# Side-chain swaps in a minibinder for ribosomal protein uL29

The target is large ribosomal subunit protein uL29 from *Natranaerobius thermophilus*.

Target sequence: MKAKEIREMTNRELEAKLDELKEELFNLRFQVATGQIENPMRLKQVRKDIARVKTILRERELNIS

Starting binder: SDEDDEDIVIPPSRVPRYRRMIKILARQILSRPNATPEQRRLVERYQREAAALEAEFKRLPPGDEKAQREVLRKFFKIGNRLIDLLLEVKAQ

Here is the predicted structure of the unmutated complex.
């Protein structure tokens, strides 16, 4: 996800998106650990998106945006 | 149903599924003979924490989405730590 897209989302939308990303991350990591399909590019992208969303939510919480 | 929109509200039915996935991870770690006593102790601690989180989630009002999300975040944190531990034991 790009920063511009994240900035246009409300906090409620960002929190919902964060839940979706964490769920996907857990499912992907579970699949790897239990010997199922590996998708390292998707794992990297999901981790990056989680970090960006968390940063924006934190900035808004501190009234920095 | 489980096929409605996944993007905004996490259905309560997802918590039992993730609880079961945590149990699967714990069972796989504990079944490996090379898991150390310290690793086994960590698994037992994480299972207790997951059970407590499941109980907390069941007590939350359905409309308290923020509290529900926080409990789910903690579920996934425990799950990811168990995943790390399973991968560690497999590599030993």
């Amino acid at each position: 996800m790009k920063a511009k897209e994240i900035r246009e989302m409300t906090n409620r939308e960002l929190e919902a998106k964060l839940d979706e990303l964490k769920e996907e991350l857990f499912n992907l990591r579970f699949q790897v650990a239990t010997g199922q399909i590996e998708n390292p590019m998707r794992l990297k992208q999901v981790r990056k998106d989680i970090a960006r969303v968390k940063t924006i939510l934190r900035e808004r919480e501190l009234n920095i945006s | 149903s489980d096929e409605d929109d996944e993007d905004i509200v996490i259905p309560p039915s997802r918590v039992p599924r993730y609880r079961r996935m945590i149990k699967i991870l714990a069972r796989q770690i504990l079944s490996r003979p090379n898991a150390t006593p310290e690793q086994r102790r960590l698994v037992e601690r994480y299972q207790r924490e997951a059970a407590a989180l499941e109980a907390e989630f069941k007590r939350l009002p359905p409309g308290d989405e923020k509290a529900q999300r926080e409990v789910l975040r903690k579920f996934f944190k425990i799950g990811n730590r168990l995943i790390d531990l399973l991968l560690e034991v497999k590599a030993q």

Every structure and outcome here is computed, not measured, with effects judged by comparing predicted interfaces.

## Around target Phe26 and Phe30

The first candidate swaps binder Glu65 to Tyr, Gly79 to Leu and Asn80 to Val. Glu65 has no stable contact, Gly79 grazes target Phe26, and Asn80 hydrogen-bonds to target Arg29. From what the model says, the swaps likely have no effect on binding, so the starting design remains the parent. The pose shifts, and Leu79 and Val80 rest against target Phe26, perhaps offsetting the lost hydrogen bond.

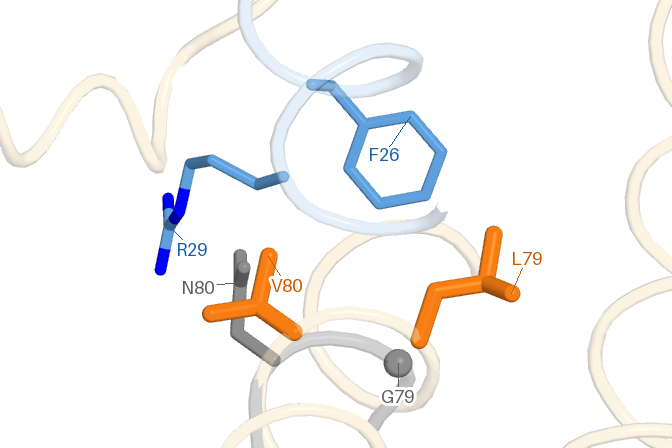
Asn80 to Val and Gly79 to Leu (old side chains gray, new orange) near target Phe26 and Arg29 (blue), with the old binder overlaid on the new pose. Here and below, any dashes link polar atoms that lie close in one sampled model; the text counts only contacts that most of the models share.

Next come Ile24 to Val, Arg27 to Ser and Phe75 to Leu. Of these, only Ile24 has a steady partner, target Phe30. The mutant should bind more avidly than the parent, and replaces it. Val24 still meets target Phe30, while Ile83 loses target Ala33. The contacts do not explain the gain.

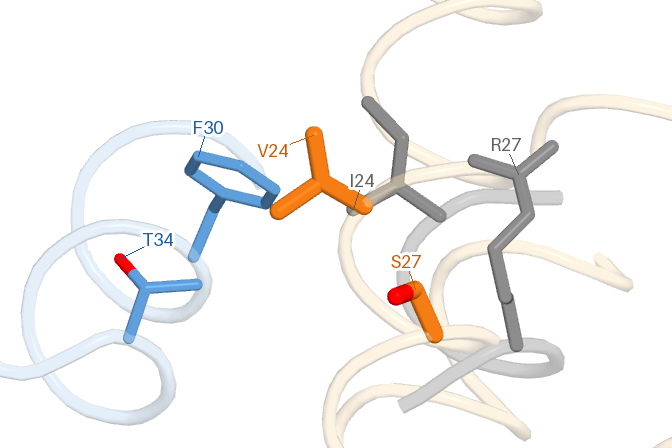
Ile24 to Val and Arg27 to Ser, with target Phe30 and Thr34.

Val24 to Thr, Asp84 to Tyr and Lys90 to Val alter, respectively, the contact with target Phe30, a salt bridge to target Arg29 and a hydrogen bond to the backbone of target Ala33. If we introduce them, we can expect steady binding, so the parent stays. Thr24 keeps its contact, but both polar links go. New salt bridges from binder Asp5 and Glu6 to target Arg29 and Lys22 may compensate.

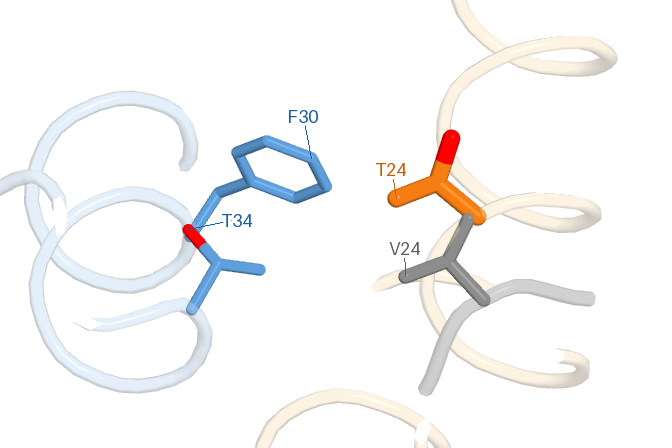
Val24 to Thr, with target Phe30 and Thr34.

Ile83 to Met changes a residue lying against target Phe26, Arg29 and Phe30. Predicted engagement of the target persists unchanged, and the swap is left behind. Methionine keeps all three partners and adds target Ala33, which suggests the extra reach is worth little.

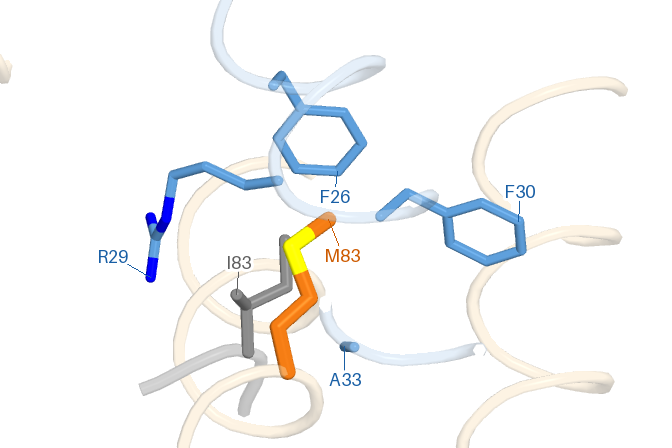
Ile83 to Met, with target Phe26, Arg29, Phe30 and Ala33.

## The binder's loop and the edge near target Ala33

Ile8 to Asn replaces a loop residue that brushes target Asp19. Of the two, parent and candidate, neither is predicted to bind better, and Ile8 stays. Asn8 has no lasting contact, but there was probably little to lose.

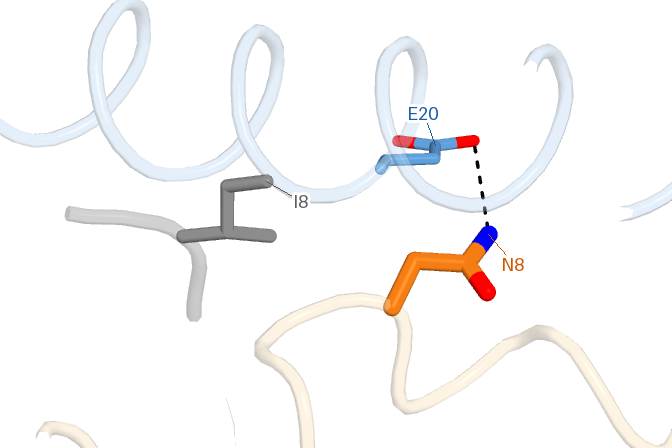
Ile8 to Asn near target Glu20, with the old binder overlaid on the new pose.

Another candidate combines Gly79 to Tyr, Leu87 to Val and Lys90 to Leu. Gly79 lies just within reach of target Phe26, and the other two hold target Ala33. The modelled grip loosens sharply, and the candidate is dropped. No reliable pose emerges, so contacts cannot tell us why. Tyrosine may crowd the space glycine leaves, though any of the swaps could contribute.

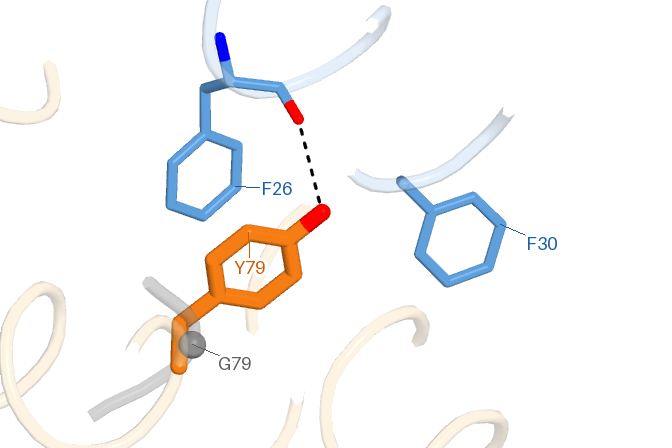
Gly79 to Tyr, with target Phe26 and Phe30.

Gln28 to Met changes the residue resting on target Thr34. According to the model, this likely leaves binding as it is, and Gln28 stays. Methionine makes the same contact and Ile83 regains target Ala33, so the glutamine amide seems dispensable.

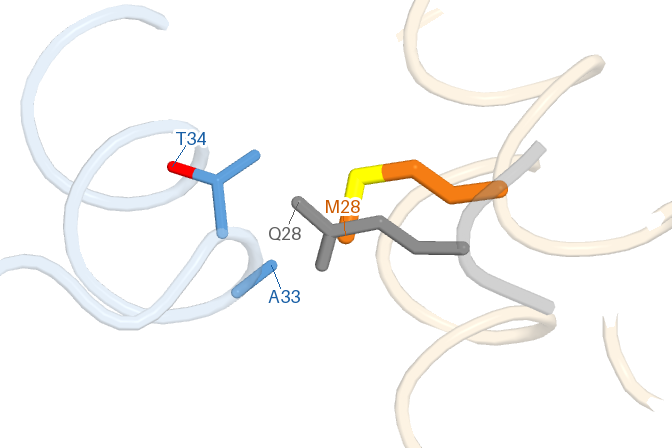
Gln28 to Met, with target Ala33 and Thr34.

## Along the target helix from Glu23 to Ala33

The next swaps are Met21 to Gln, Phe76 to Val and Asn80 to Val. Met21 spans target Phe26 and Phe30, Phe76 touches target Glu23, and Asn80 meets target Phe26 and Arg29. This mutant should bind much as the parent does, and is not kept. Gln21 hydrogen-bonds to target Asn27 and both valines touch target Phe26, possibly balancing the hydrogen bonds lost at binder positions 18 and 80.

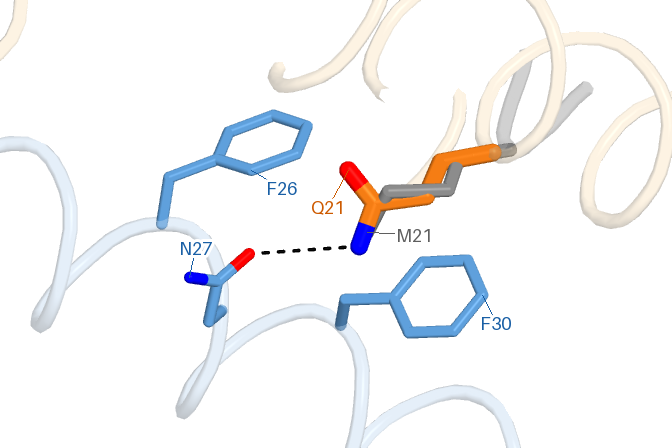
Met21 to Gln, with target Phe26, Asn27 and Phe30.

Glu6 to Trp, Leu25 to Phe and Phe76 to Leu follow. Glu6 has no regular partner, Leu25 leans on target Phe30, and Phe76 on target Glu23. If we make these swaps, the prediction is far looser binding, so the parent stands. Trp6 reaches target Arg12, Phe25 covers target Phe26, Phe30 and Ala33, and Leu76 meets target Glu23 and Phe26. However, binder Gln28, Ile83 and Leu86 each lose a contact, perhaps displaced by the bulkier Phe25.

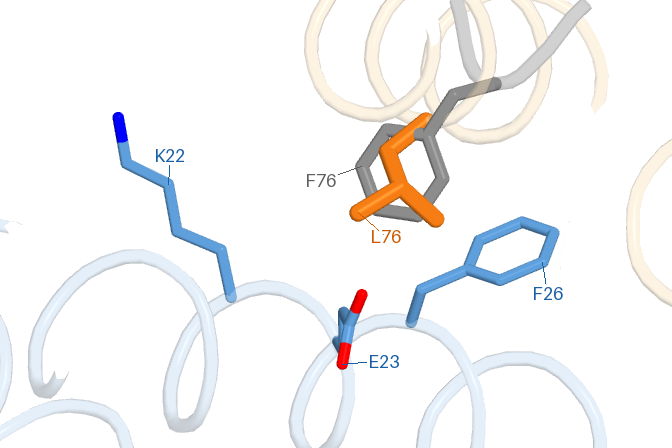
Phe76 to Leu, with target Lys22, Glu23 and Phe26.

Arg14 to Phe, Met21 to Phe and Lys90 to His involve a salt bridge to target Glu23, packing on both target phenylalanines, and the hydrogen bond to target Ala33. Computed engagement wanes steeply, and the swaps are discarded. The model cannot place this binder with confidence. Lost charge pairing and a rigid ring at position 21 are plausible causes.

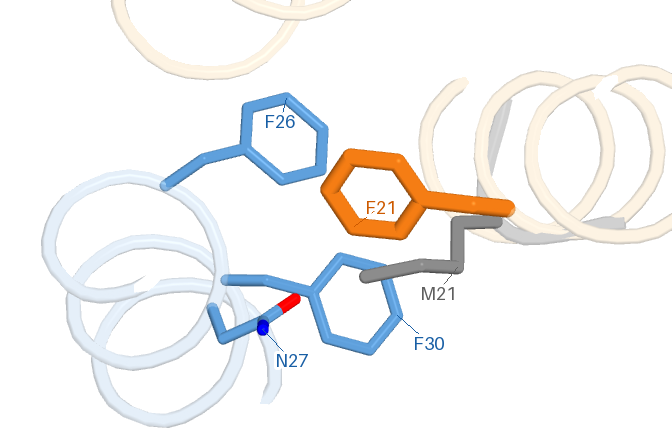
Met21 to Phe, overlaid on the parent's pose, with target Phe26, Asn27 and Phe30.

Now consider Ile8 to Asn, Ile83 to Glu and Leu86 to Thr. Ile8 skims target Asp19, Ile83 sits among target Phe26, Arg29 and Phe30, and Leu86 touches target Ala33. Of the two designs, the better predicted binder is by far the parent. The candidate has no dependable pose. Since Asn8 alone is neutral, suspicion falls on the other swaps, especially the charge placed beside aromatic rings.

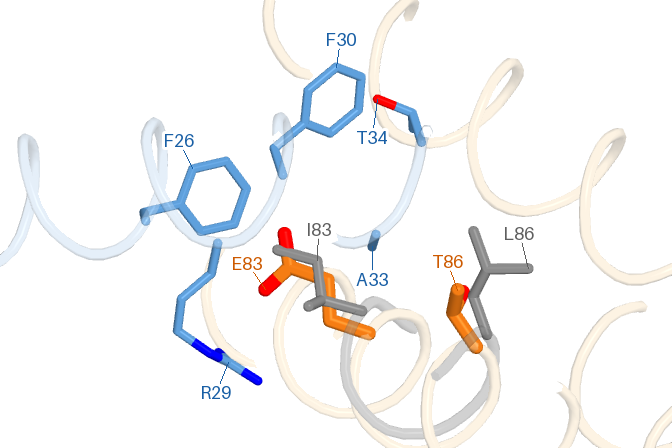
Ile83 to Glu and Leu86 to Thr, overlaid on the parent's pose, with target Phe26, Arg29, Phe30, Ala33 and Thr34.

Tyr18 to Asn comes with Leu86 to Ile and Lys90 to Phe. Tyr18 hydrogen-bonds to target Glu23 and lies against target Phe26, while the others contact target Ala33. The predicted grip loosens, and the parent is retained. Asn18 hardly reaches the target, and positions 86, 87 and 90 all let go of target Ala33. Thinner packing in both areas probably contributes.

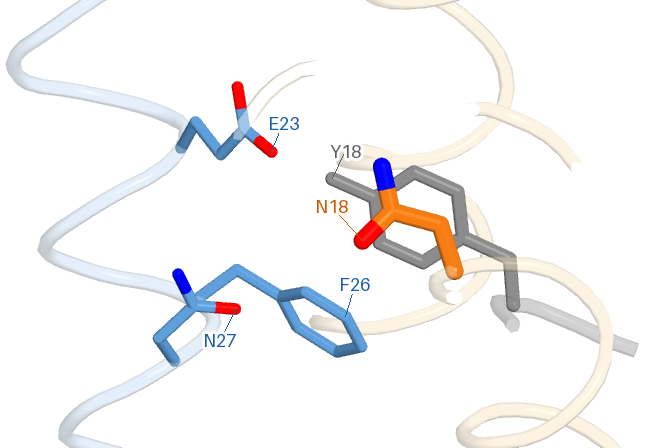
Tyr18 to Asn, with target Glu23, Phe26 and Asn27.

Phe76 to Met replaces a ring that touches only target Glu23. From what the model says, this swap likely enhances binding, and the candidate becomes the parent. Met76 contacts target Lys22, Glu23 and Phe26, and Ile83 regains target Ala33. A flexible, nonpolar chain may follow this surface better than a rigid ring.

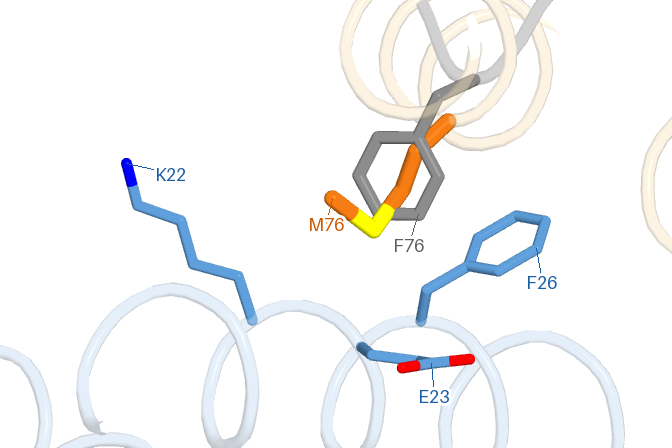
Phe76 to Met, with target Lys22, Glu23 and Phe26.

## The side chains surrounding target Phe26

The next candidate carries Tyr18 to Arg, Asn80 to Gln and Ile83 to Leu. Tyr18 holds target Glu23 and Phe26, Asn80 bonds to target Arg29, and Ile83 touches target Phe26, Arg29, Phe30 and Ala33. The mutant should bind far less avidly than the parent, and is set aside. Arg18 forms a salt bridge with target Glu23, but Gln80 makes only glancing contacts and Leu83 misses target Phe30 and Ala33. The charge pair apparently cannot repay those losses.

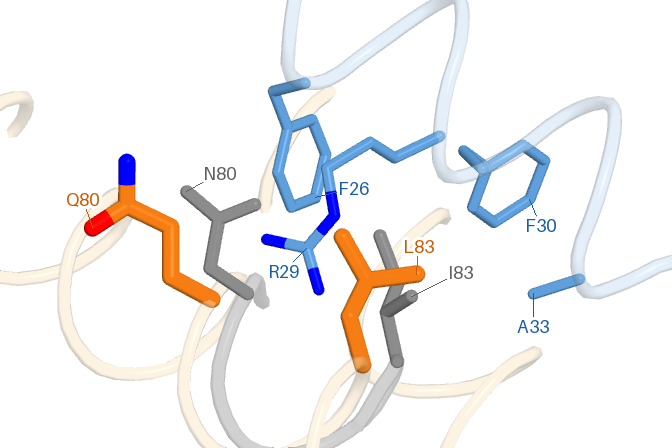
Ile83 to Leu and Asn80 to Gln, with target Phe26, Arg29, Phe30 and Ala33.

Tyr18 to Leu and Ile83 to Val revisit two of those sites, joined by Val24 to Thr beside target Phe30. If we introduce them, we should see steady binding, leaving the parent in place. Leu18 keeps target Phe26, Val83 keeps target Phe26 and Arg29, and Thr24 keeps target Phe30. Nonpolar packing at position 18 may therefore matter more than its hydrogen bond.

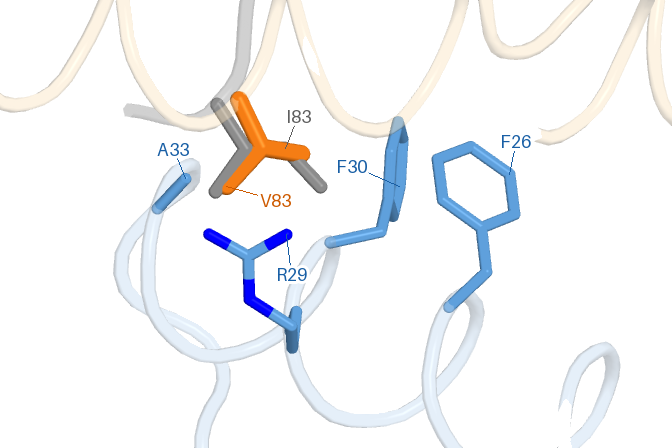
Ile83 to Val, with target Phe26, Arg29, Phe30 and Ala33.

Met21 to Tyr, Met76 to Phe and Gly79 to Met all border target Phe26, which the methionines press against and the glycine grazes. Modelled engagement wanes, so none is carried forward. All three new residues touch that ring, but Tyr18 loses it, and position 76 gives up target Lys22 and Glu23. Crowding may add to the cost of undoing Met76.

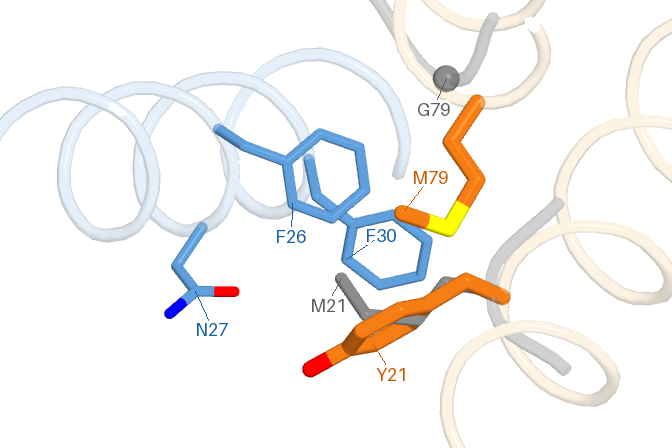
Met21 to Tyr and Gly79 to Met, with target Phe26, Asn27 and Phe30.

## Target Phe30 and the charged flanks

Ile8 to Val, Val24 to Ile and Leu72 to Ala change just one steady contact residue, Val24 on target Phe30. Between parent and candidate, the better predicted binder is the candidate, which takes over. Ile24 keeps that contact, Ala72 has none, and Val8 settles on target Asp19 and Lys22. Binder Glu3 and Asp4 gain salt bridges to target Arg29 and Lys54. The docked loop may explain the gain, though no single swap can be credited.

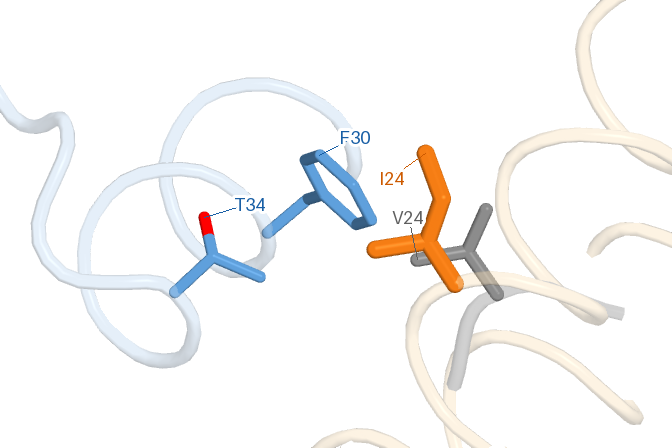
Val24 to Ile, with target Phe30 and Thr34.

Tyr18 to Gly, Ile24 to Asn and Gln28 to Thr run along the binder's first helix, where the old residues meet target Glu23, Phe26, Phe30 and Thr34. The computed grip loosens, and the parent stays. Asn24 still touches target Phe30, but Gly18 and Thr28 lose contact and the loop's contacts rearrange. Glycine probably leaves a gap and may also destabilize the helix.

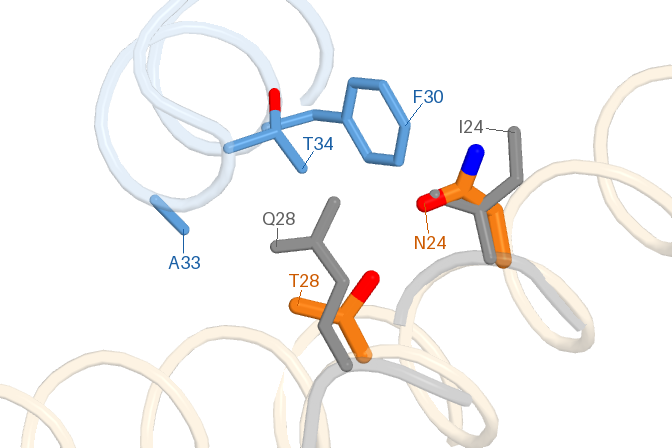
Ile24 to Asn and Gln28 to Thr, with target Phe30, Ala33 and Thr34.

Arg17 to Leu, Leu25 to Gln and Asn80 to Ser alter a salt bridge to target Glu23, packing on target Phe30, and contacts with target Phe26 and Arg29. By the model's account, they likely diminish binding greatly, and are rejected. Ser80 keeps both partners and Gln25 still meets target Phe30, but the salt bridges from binder positions 17 and 3 vanish. Those losses and a polar amide against the ring may be responsible.

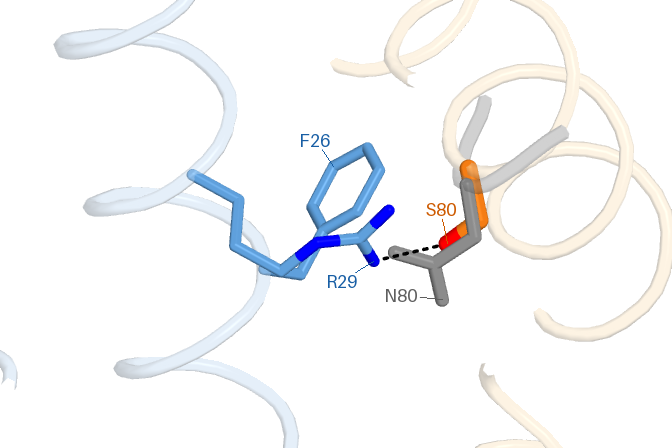
Asn80 to Ser, with target Phe26 and Arg29.

## The whole interface

The best design is the candidate that adds Val8 and Ala72 and restores Ile24, and it is predicted to bind far better than the start. Its net swaps are Ile8 to Val, Arg27 to Ser, Leu72 to Ala, Phe75 to Leu and Phe76 to Met.

Final binder: SDEDDEDVVIPPSRVPRYRRMIKILASQILSRPNATPEQRRLVERYQREAAALEAEFKRLPPGDEKAQREVARKLMKIGNRLIDLLLEVKAQ

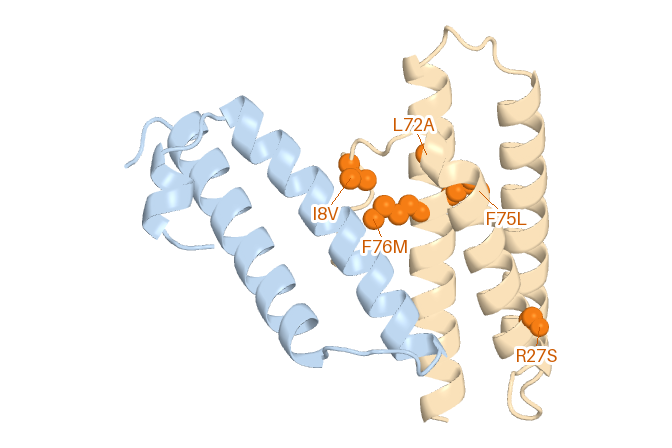
The final complex, with the target pale blue, the binder pale orange and side chains that differ from the start as orange spheres.

The predictions favor a nonpolar cover over target Phe26 and Phe30, built from binder Tyr18, Met21, Ile24, Leu25, Met76 and Ile83. Flexible methionine at 76 is the only gain traced to a single swap. Leucine at 18, valine or threonine at 24, and methionine or valine at 83 appear tolerable.

Around that core, they favor complementary partners: binder Arg14 and Arg17 for target Glu23, binder Glu3, Asn80 and Asp84 for target Arg29, and binder Asp4 for target Lys54. At the edges, Val8 lies on target Asp19 and Lys22, while Leu86, Leu87 and Lys90 hold target Ala33.

They disfavor candidates that add aromatic rings at binder positions 21, 25 or 79, put a charge at 83 or an amide at 25, or strip position 18 of its packing. These warnings all come from combined swaps, so each one's share is uncertain.